User: The target is the C-terminal domain of a bacterial NifU-type protein, from the NIF system of FeS cluster assembly: MCALFGDEPAGARSRRLKGDSVKERVQEVLETIRPALQADGGDIELVDVVDGVVKVRLVGACGGCPMSQLTLANGVERVLKQEIPEVVRVEPV

The starting design is a 67-residue minibinder: PPPYEEARFARSFYRLVKMQGREFAIDMARDLGRRDLEMLYYMYYYFRDEDPEFAEIVLDVIEELRQ

Predicted complex (target, then binder):
Amino acid sequence: MCALFGDEPAGARSRRLKGDSVKERVQEVLETIRPALQADGGDIELVDVVDGVVKVRLVGACGGCPMSQLTLANGVERVLKQEIPEVVRVEPV
Amino acid sequence: PPPYEEARFARSFYRLVKMQGREFAIDMARDLGRRDLEMLYYMYYYFRDEDPEFAEIVLDVIEELRQ
């Protein structure tokens, strides 16, 4: 079991994975989404993460009718589930 | 107020789906169209010249939902 077994990349930092809460990881992914929403005067804020349920607030231009908010929140949910297996669902608040 | 609110939503929707691939765009358009098919029509005409590939995805979903 030498360092060459398993193709260990230089960026394989186990502490990040063990030390990061689901909430911290969710915030990081949301930061990748925010520029797209902010370009048109909207935004998304993380309110909380409880038992895999991610509560977000869509603000500004993203705060249109409730059906529009639900559609955007569902899109965010798909992105989060791809990146963070612990995510169960996303709820707009 | 409705016309500019529709454009703002359409732009936000568009930017979000462009971060992802075609399958994501199709899924998002289906979700939107089940609740607001008229908005899908709006987005088709809004983007048909700007991003024909995206507009074609939207049109395909419109036709699927009209069945």

Where does it sit?

Reply: Its first two helices lie against a mostly helical site. One target stretch offers Ile33, Ala36, Leu37, Ala39 and the acidic Asp40. Another runs from Met67 to Val79, with polar Thr71 and Asn74 beside a largely nonpolar patch around Gly75. All structures and binding effects here come from computation, not measurement.

User: The first step is L16F. Binder Leu16, in helix 1, rests on target Gly75. Does the binder bind better with this edit?

Reply: Yes, it is predicted to bind better, and L16F is carried forward. Phe16 keeps Gly75 and reaches target Ile33, Val76 and Val79, so the larger ring probably fills the hydrophobic space between the target helices. Binder Lys18, Arg22 and Ala25 also pick up target Phe5.

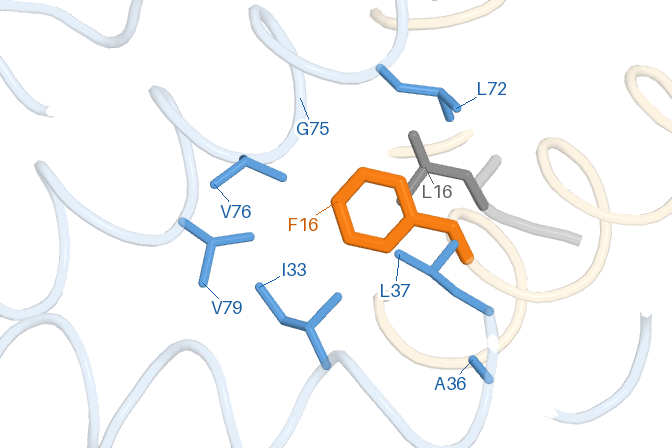
L16F, with the old side chain gray, the new one orange, and target residues including Ile33, Gly75, Val76 and Val79 blue. These views use one predicted model apiece and draw its polar contacts as dashes; the description keeps to bonds found in a majority of the models.

User: I'm thinking about M28L in helix 2, where Met28 touches target Thr71 and Gly75. Worth it?

Reply: Probably, yes. A gain in binding is predicted, and M28L joins the running best. Leu28 touches the same residues, perhaps fitting them with less flexibility to lose. Elsewhere, binder Asp31 gains a hydrogen bond to target Thr71, while binder Ala25 and Glu53 let go of target Phe5 and Leu4.

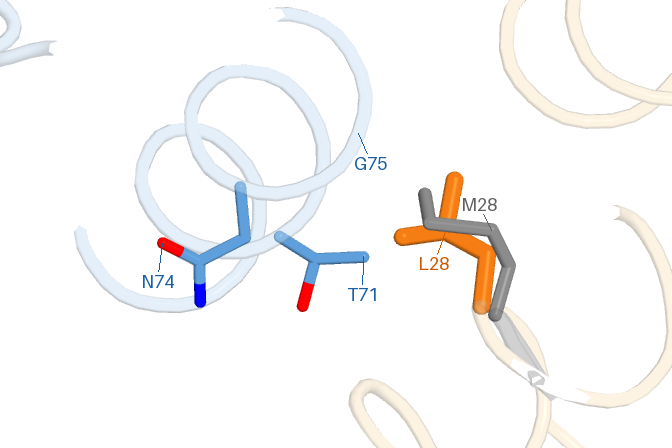
M28L beside target Thr71, Asn74 and Gly75.

User: Binder Pro2, in a loop, and Glu6, in helix 1, make no lasting target contact. Should I expect P2S/E6R to leave binding intact, or change it?

Reply: Change it, for the better, according to the prediction, so both edits stay. Neither Ser2 nor Arg6 settles against the target. The contacts don't explain the gain, and neither edit can be credited alone.

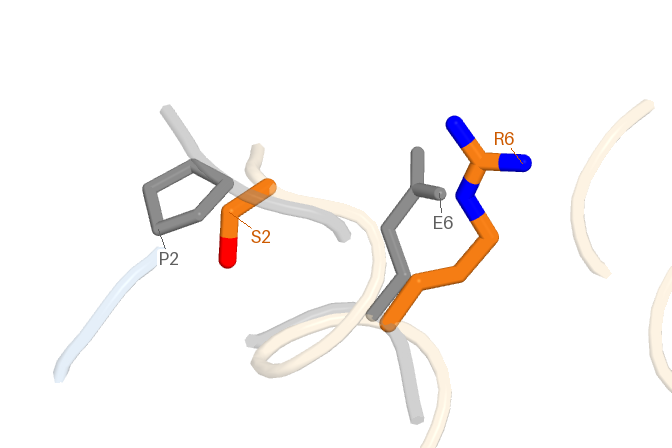
P2S/E6R, with no target residue near enough to draw.

User: In helix 2, Phe24 lies against target Gly75, Arg78 and Val79, and Asp31 hydrogen-bonds to target Thr71 and Asn74. Can F24A/D31E be regarded as beneficial?

Reply: No, it is predicted to be severely detrimental, and is dropped. No reliable bound arrangement emerges. Alanine removes a broad packing surface and glutamate may overshoot the hydrogen-bond partners, but this step cannot separate those effects.

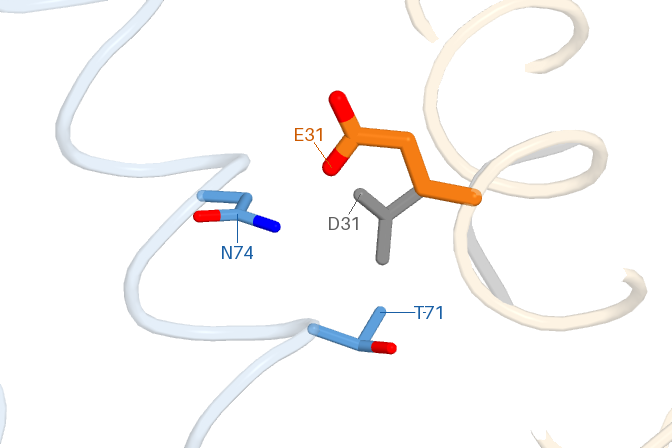
D31E near target Thr71 and Asn74, with the variant laid onto the earlier design's pose.

User: Is F24Y bad news for binding? It alters only that ring over target Gly75, Arg78 and Val79.

Reply: Yes, very bad news in the prediction, so Phe24 stays. The binder can no longer be placed with confidence. Tyrosine adds just a hydroxyl, which suggests that this spot lacks the room or a polar partner for one.

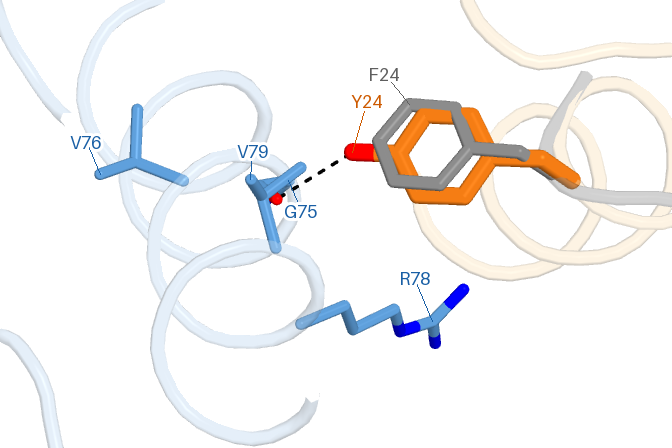
F24Y beside target Gly75, Val76, Arg78 and Val79.

User: Does the binder bind better with F24L, putting leucine on the same patch?

Reply: No, modelled binding is far worse, and the running best stands. Leu24 touches only target Arg78, while binder Phe16 loses target Val79 and binder Leu32 loses target Thr71. Taken with the other replacements, this suggests that the position needs both the shape and the nonpolar character of phenylalanine.

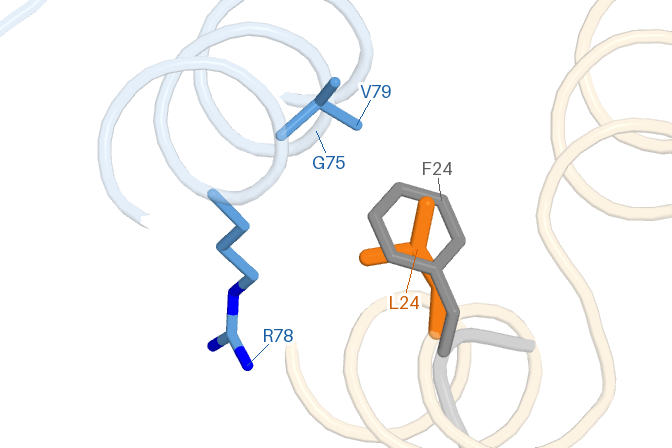
F24L beside target Gly75, Arg78 and Val79.

User: I'm thinking about F16R. Binder Phe16 sits among target Ile33, Gly75, Val76 and Val79. Worth it?

Reply: Probably not; binding is predicted to fall sharply, and Phe16 is retained. The variant has no dependable position on the target. Arginine would likely bury a charge in a nonpolar hollow that accepts leucine and prefers phenylalanine.

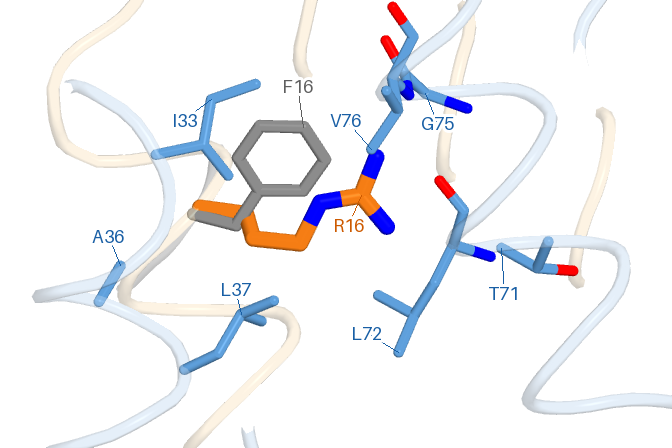
F16R laid onto the earlier design's pose, among target residues including Ile33, Leu37, Gly75 and Val76.

User: Phe13 in helix 1 leans on target Thr71, while Glu23 in helix 2 has no regular target partner. Should I expect F13H/E23Q to leave binding intact, or change it?

Reply: Change it, much for the worse, by the computation. Neither edit is kept, and how the variant would dock is uncertain. Swapping a contacting phenyl ring for a smaller, more polar one is a plausible cause, though E23Q cannot be ruled out.

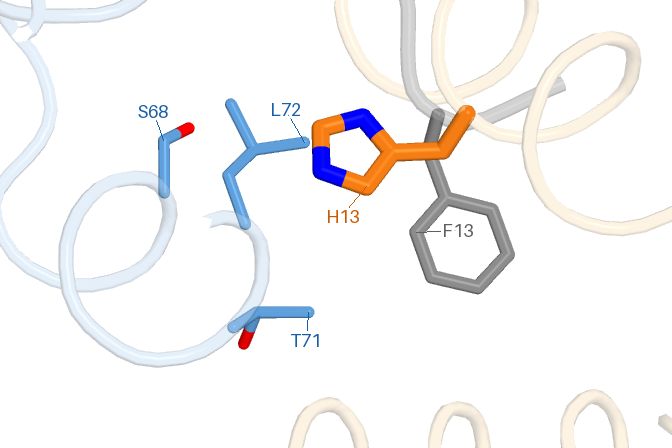
F13H beside target Ser68, Thr71 and Leu72.

User: Ser12 in helix 1 only grazes target Ala36, Leu37, Asp40 and Cys62. Can S12T be regarded as beneficial for engaging the target?

Reply: Yes, a benefit is predicted, and S12T enters the running best. Thr12 nestles against target Leu37, probably because its extra methyl group fills a small gap. Binder Arg35 also regains a hydrogen bond to target Thr71 that is present in the starting design.

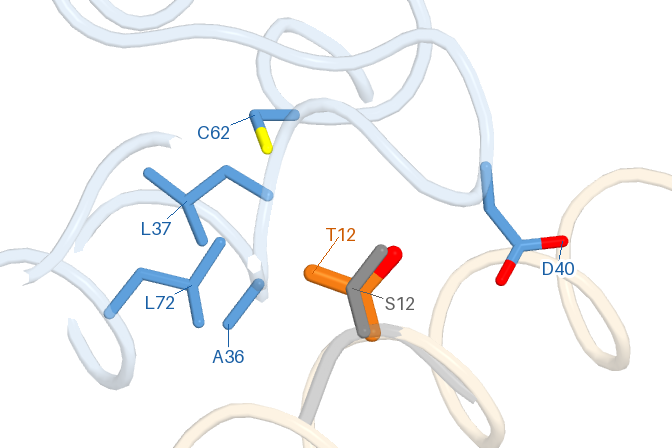
S12T among target Ala36, Leu37, Asp40, Cys62 and Leu72.

User: Ile57 in helix 4 has no consistent contact with the target. Is I57L bad news for binding?

Reply: No, it is predicted to be neither good nor bad, and Ile57 remains. Leu57 also stays off the target, so this conservative swap probably leaves the interface undisturbed.

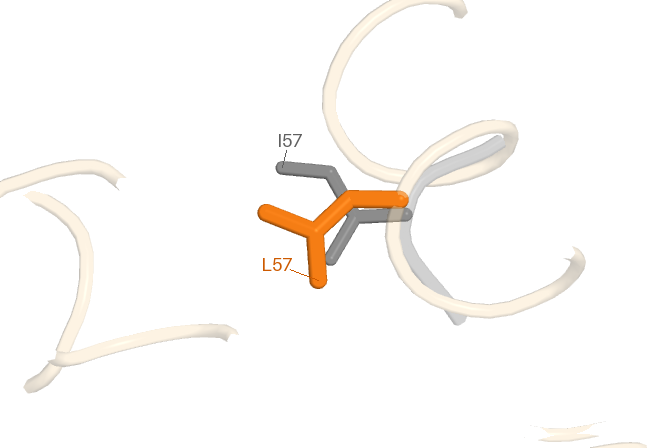
I57L, with no target residue close enough to show.

User: In helix 1, Phe9 contacts target Ser68 and Leu72. Binder Arg15 lies along target Ala36 and Ala39 and forms a salt bridge with Asp40. Does the binder bind better with F9L/R15E?

Reply: No, predicted binding is far worse, and the pair is set aside. Leu9 keeps only Ser68, and Glu15 only Ala36. Binder Arg11 also loses its own salt bridge to target Asp40. Glutamate probably repels that aspartate while leucine covers less surface, but their shares of the loss are unknown.

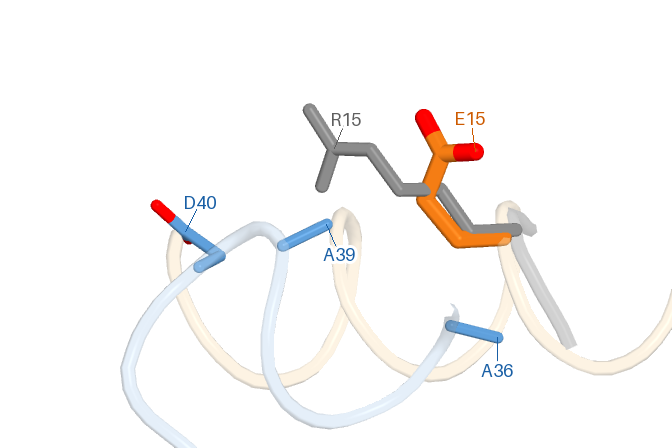
R15E beside target Ala36, Ala39 and Asp40.

User: I'm thinking about L32N in helix 2, where Leu32 just brushes target Thr71. Worth it?

Reply: Not for binding; little change is expected, so Leu32 stays. Asn32 sits against Thr71 and hydrogen-bonds to it. The new bond may only repay the cost of stripping water from the amide.

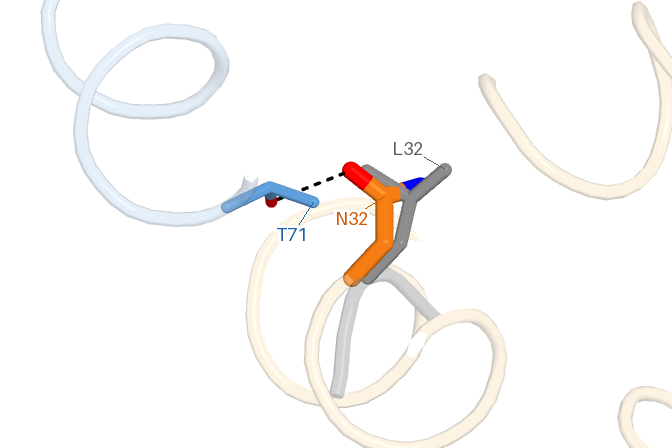
L32N beside target Thr71.

User: Gln20 in helix 1 touches target Val79. Should I expect Q20M to leave binding intact, or change it?

Reply: Leave it intact, going by the prediction, and the running best keeps Gln20. Met20 touches the same valine. Either long side chain seems able to supply that contact, with no evident reward for extra hydrophobicity.

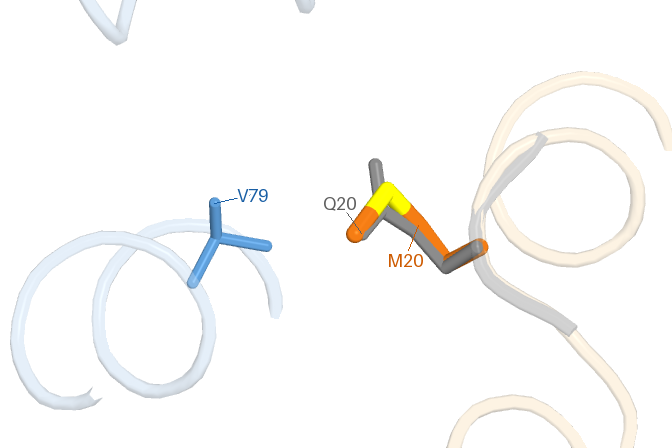
Q20M beside target Val79.

User: Arg8 in helix 1 rests on Ala61 in a target loop. Can R8S be regarded as beneficial?

Reply: No, it is computed to be inconsequential, and is not adopted. Ser8 gives up Ala61 and hydrogen-bonds to the backbone of target Asp40, which may be a roughly even trade.

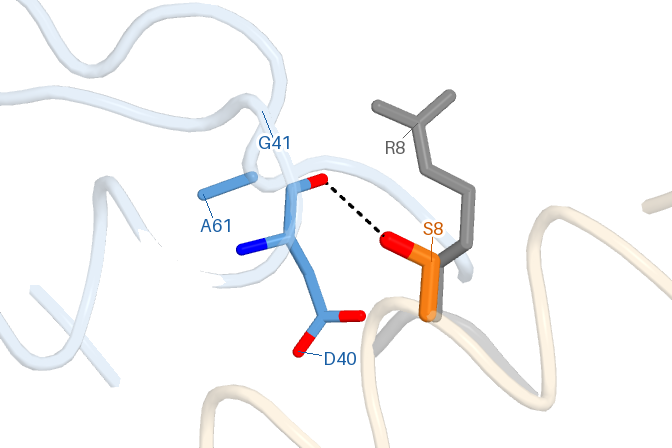
R8S near target Asp40, Gly41 and Ala61.

User: In the running best, Asp31 touches and hydrogen-bonds to target Asn74, and Leu32 skims target Thr71. Is D31N/L32N bad news for binding?

Reply: Yes, a large loss is predicted, and both edits are discarded. No trustworthy complex emerges. Because L32N alone is about neutral, the loss points to D31N or to the combination. The negative charge of Asp31 may matter near target Asn74 and Arg78.

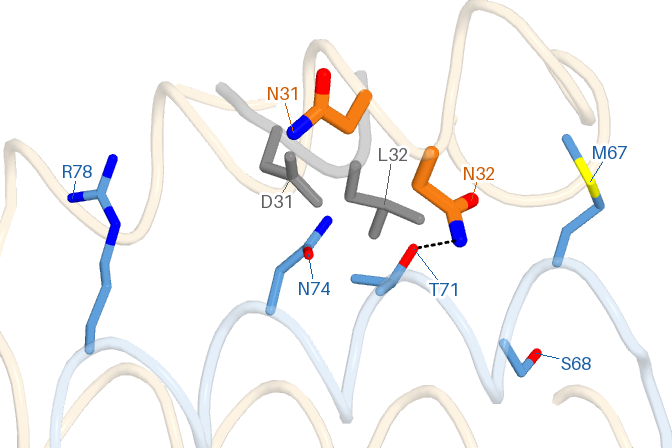
D31N/L32N near target Met67, Ser68, Thr71, Asn74 and Arg78.

User: Arg11 in helix 1 forms a salt bridge with target Asp40, and binder Leu32 still has its glancing contact with target Thr71. Does the binder bind better with R11Y/L32I?

Reply: No, it is expected to bind far worse, so the running best is unchanged. The variant's placement is too uncertain to read contacts from. Tyrosine cannot replace the salt bridge, and beta-branched isoleucine may suit the helix less well; either or both could be responsible.

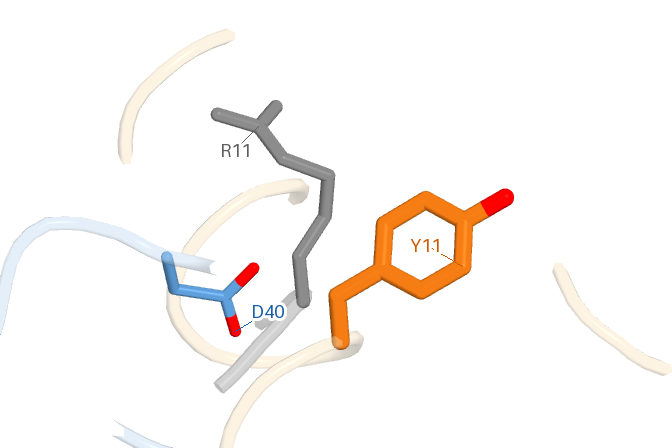
R11Y beside target Asp40.

User: I'm thinking about R35H. Arg35, in helix 2, lies across target Met67 and Leu70 and hydrogen-bonds to Thr71. Worth it?

Reply: Not for binding, which is predicted to stay about the same, so Arg35 remains. His35 loses Leu70, but keeps the Met67 contact and the Thr71 bond and adds a hydrogen bond to the backbone of Met67. Those interactions probably make up for the shorter reach.

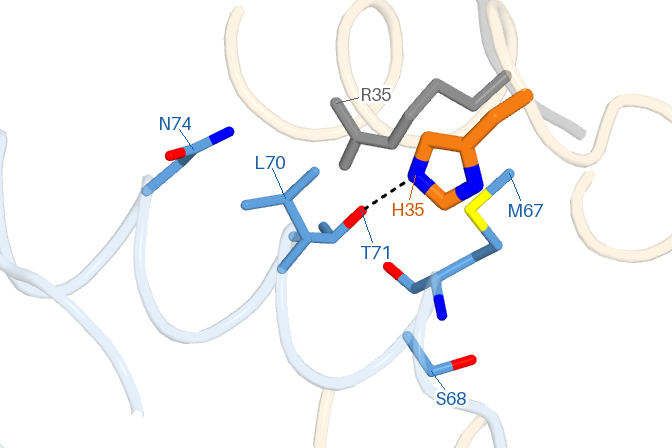
R35H among target Met67, Ser68, Leu70, Thr71 and Asn74.

User: Which design is best overall?

Reply: The one carrying P2S/E6R/S12T/L16F/M28L. It is predicted to bind far better than the start, with a confidently modelled interface.

Its sequence is: PSPYERARFARTFYRFVKMQGREFAIDLARDLGRRDLEMLYYMYYYFRDEDPEFAEIVLDVIEELRQ

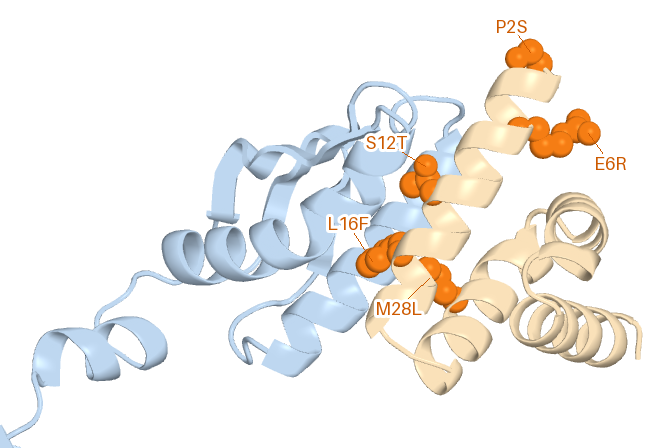
The whole final complex, with the target pale blue, the binder pale orange, and side chains that differ from the start as orange spheres.

User: What does this target want from a binder?

Reply: The predictions favor a closely fitted nonpolar core around target Gly75. That means phenylalanine at binder position 16, reaching target Ile33, Val76 and Val79, phenylalanine at 24 against target Arg78 and Val79, and leucine at 28 by target Thr71. Threonine is preferred to serine at 12, beside target Leu37. Binder Phe9 and Phe13 extend the packing, though the evidence for them comes from paired edits.

Around that core, the predictions favor keeping binder Arg11 and Arg15 facing target Asp40, and binder Asp31 facing target Asn74, again judging from paired edits. Binder Ser2 and Arg6 are favored as a pair, with no contact to explain why. Positions 8, 20, 32 and 35 each tolerate an alternative, but new hydrogen bonds at 8, 32 and 35 bring no predicted gain.

The edits to avoid are arginine at 16 and a smaller or hydroxyl-bearing side chain at 24. Combinations that remove the phenyl rings at 9 or 13, replace Asp31, or take away either arginine facing target Asp40 are also predicted to weaken binding greatly.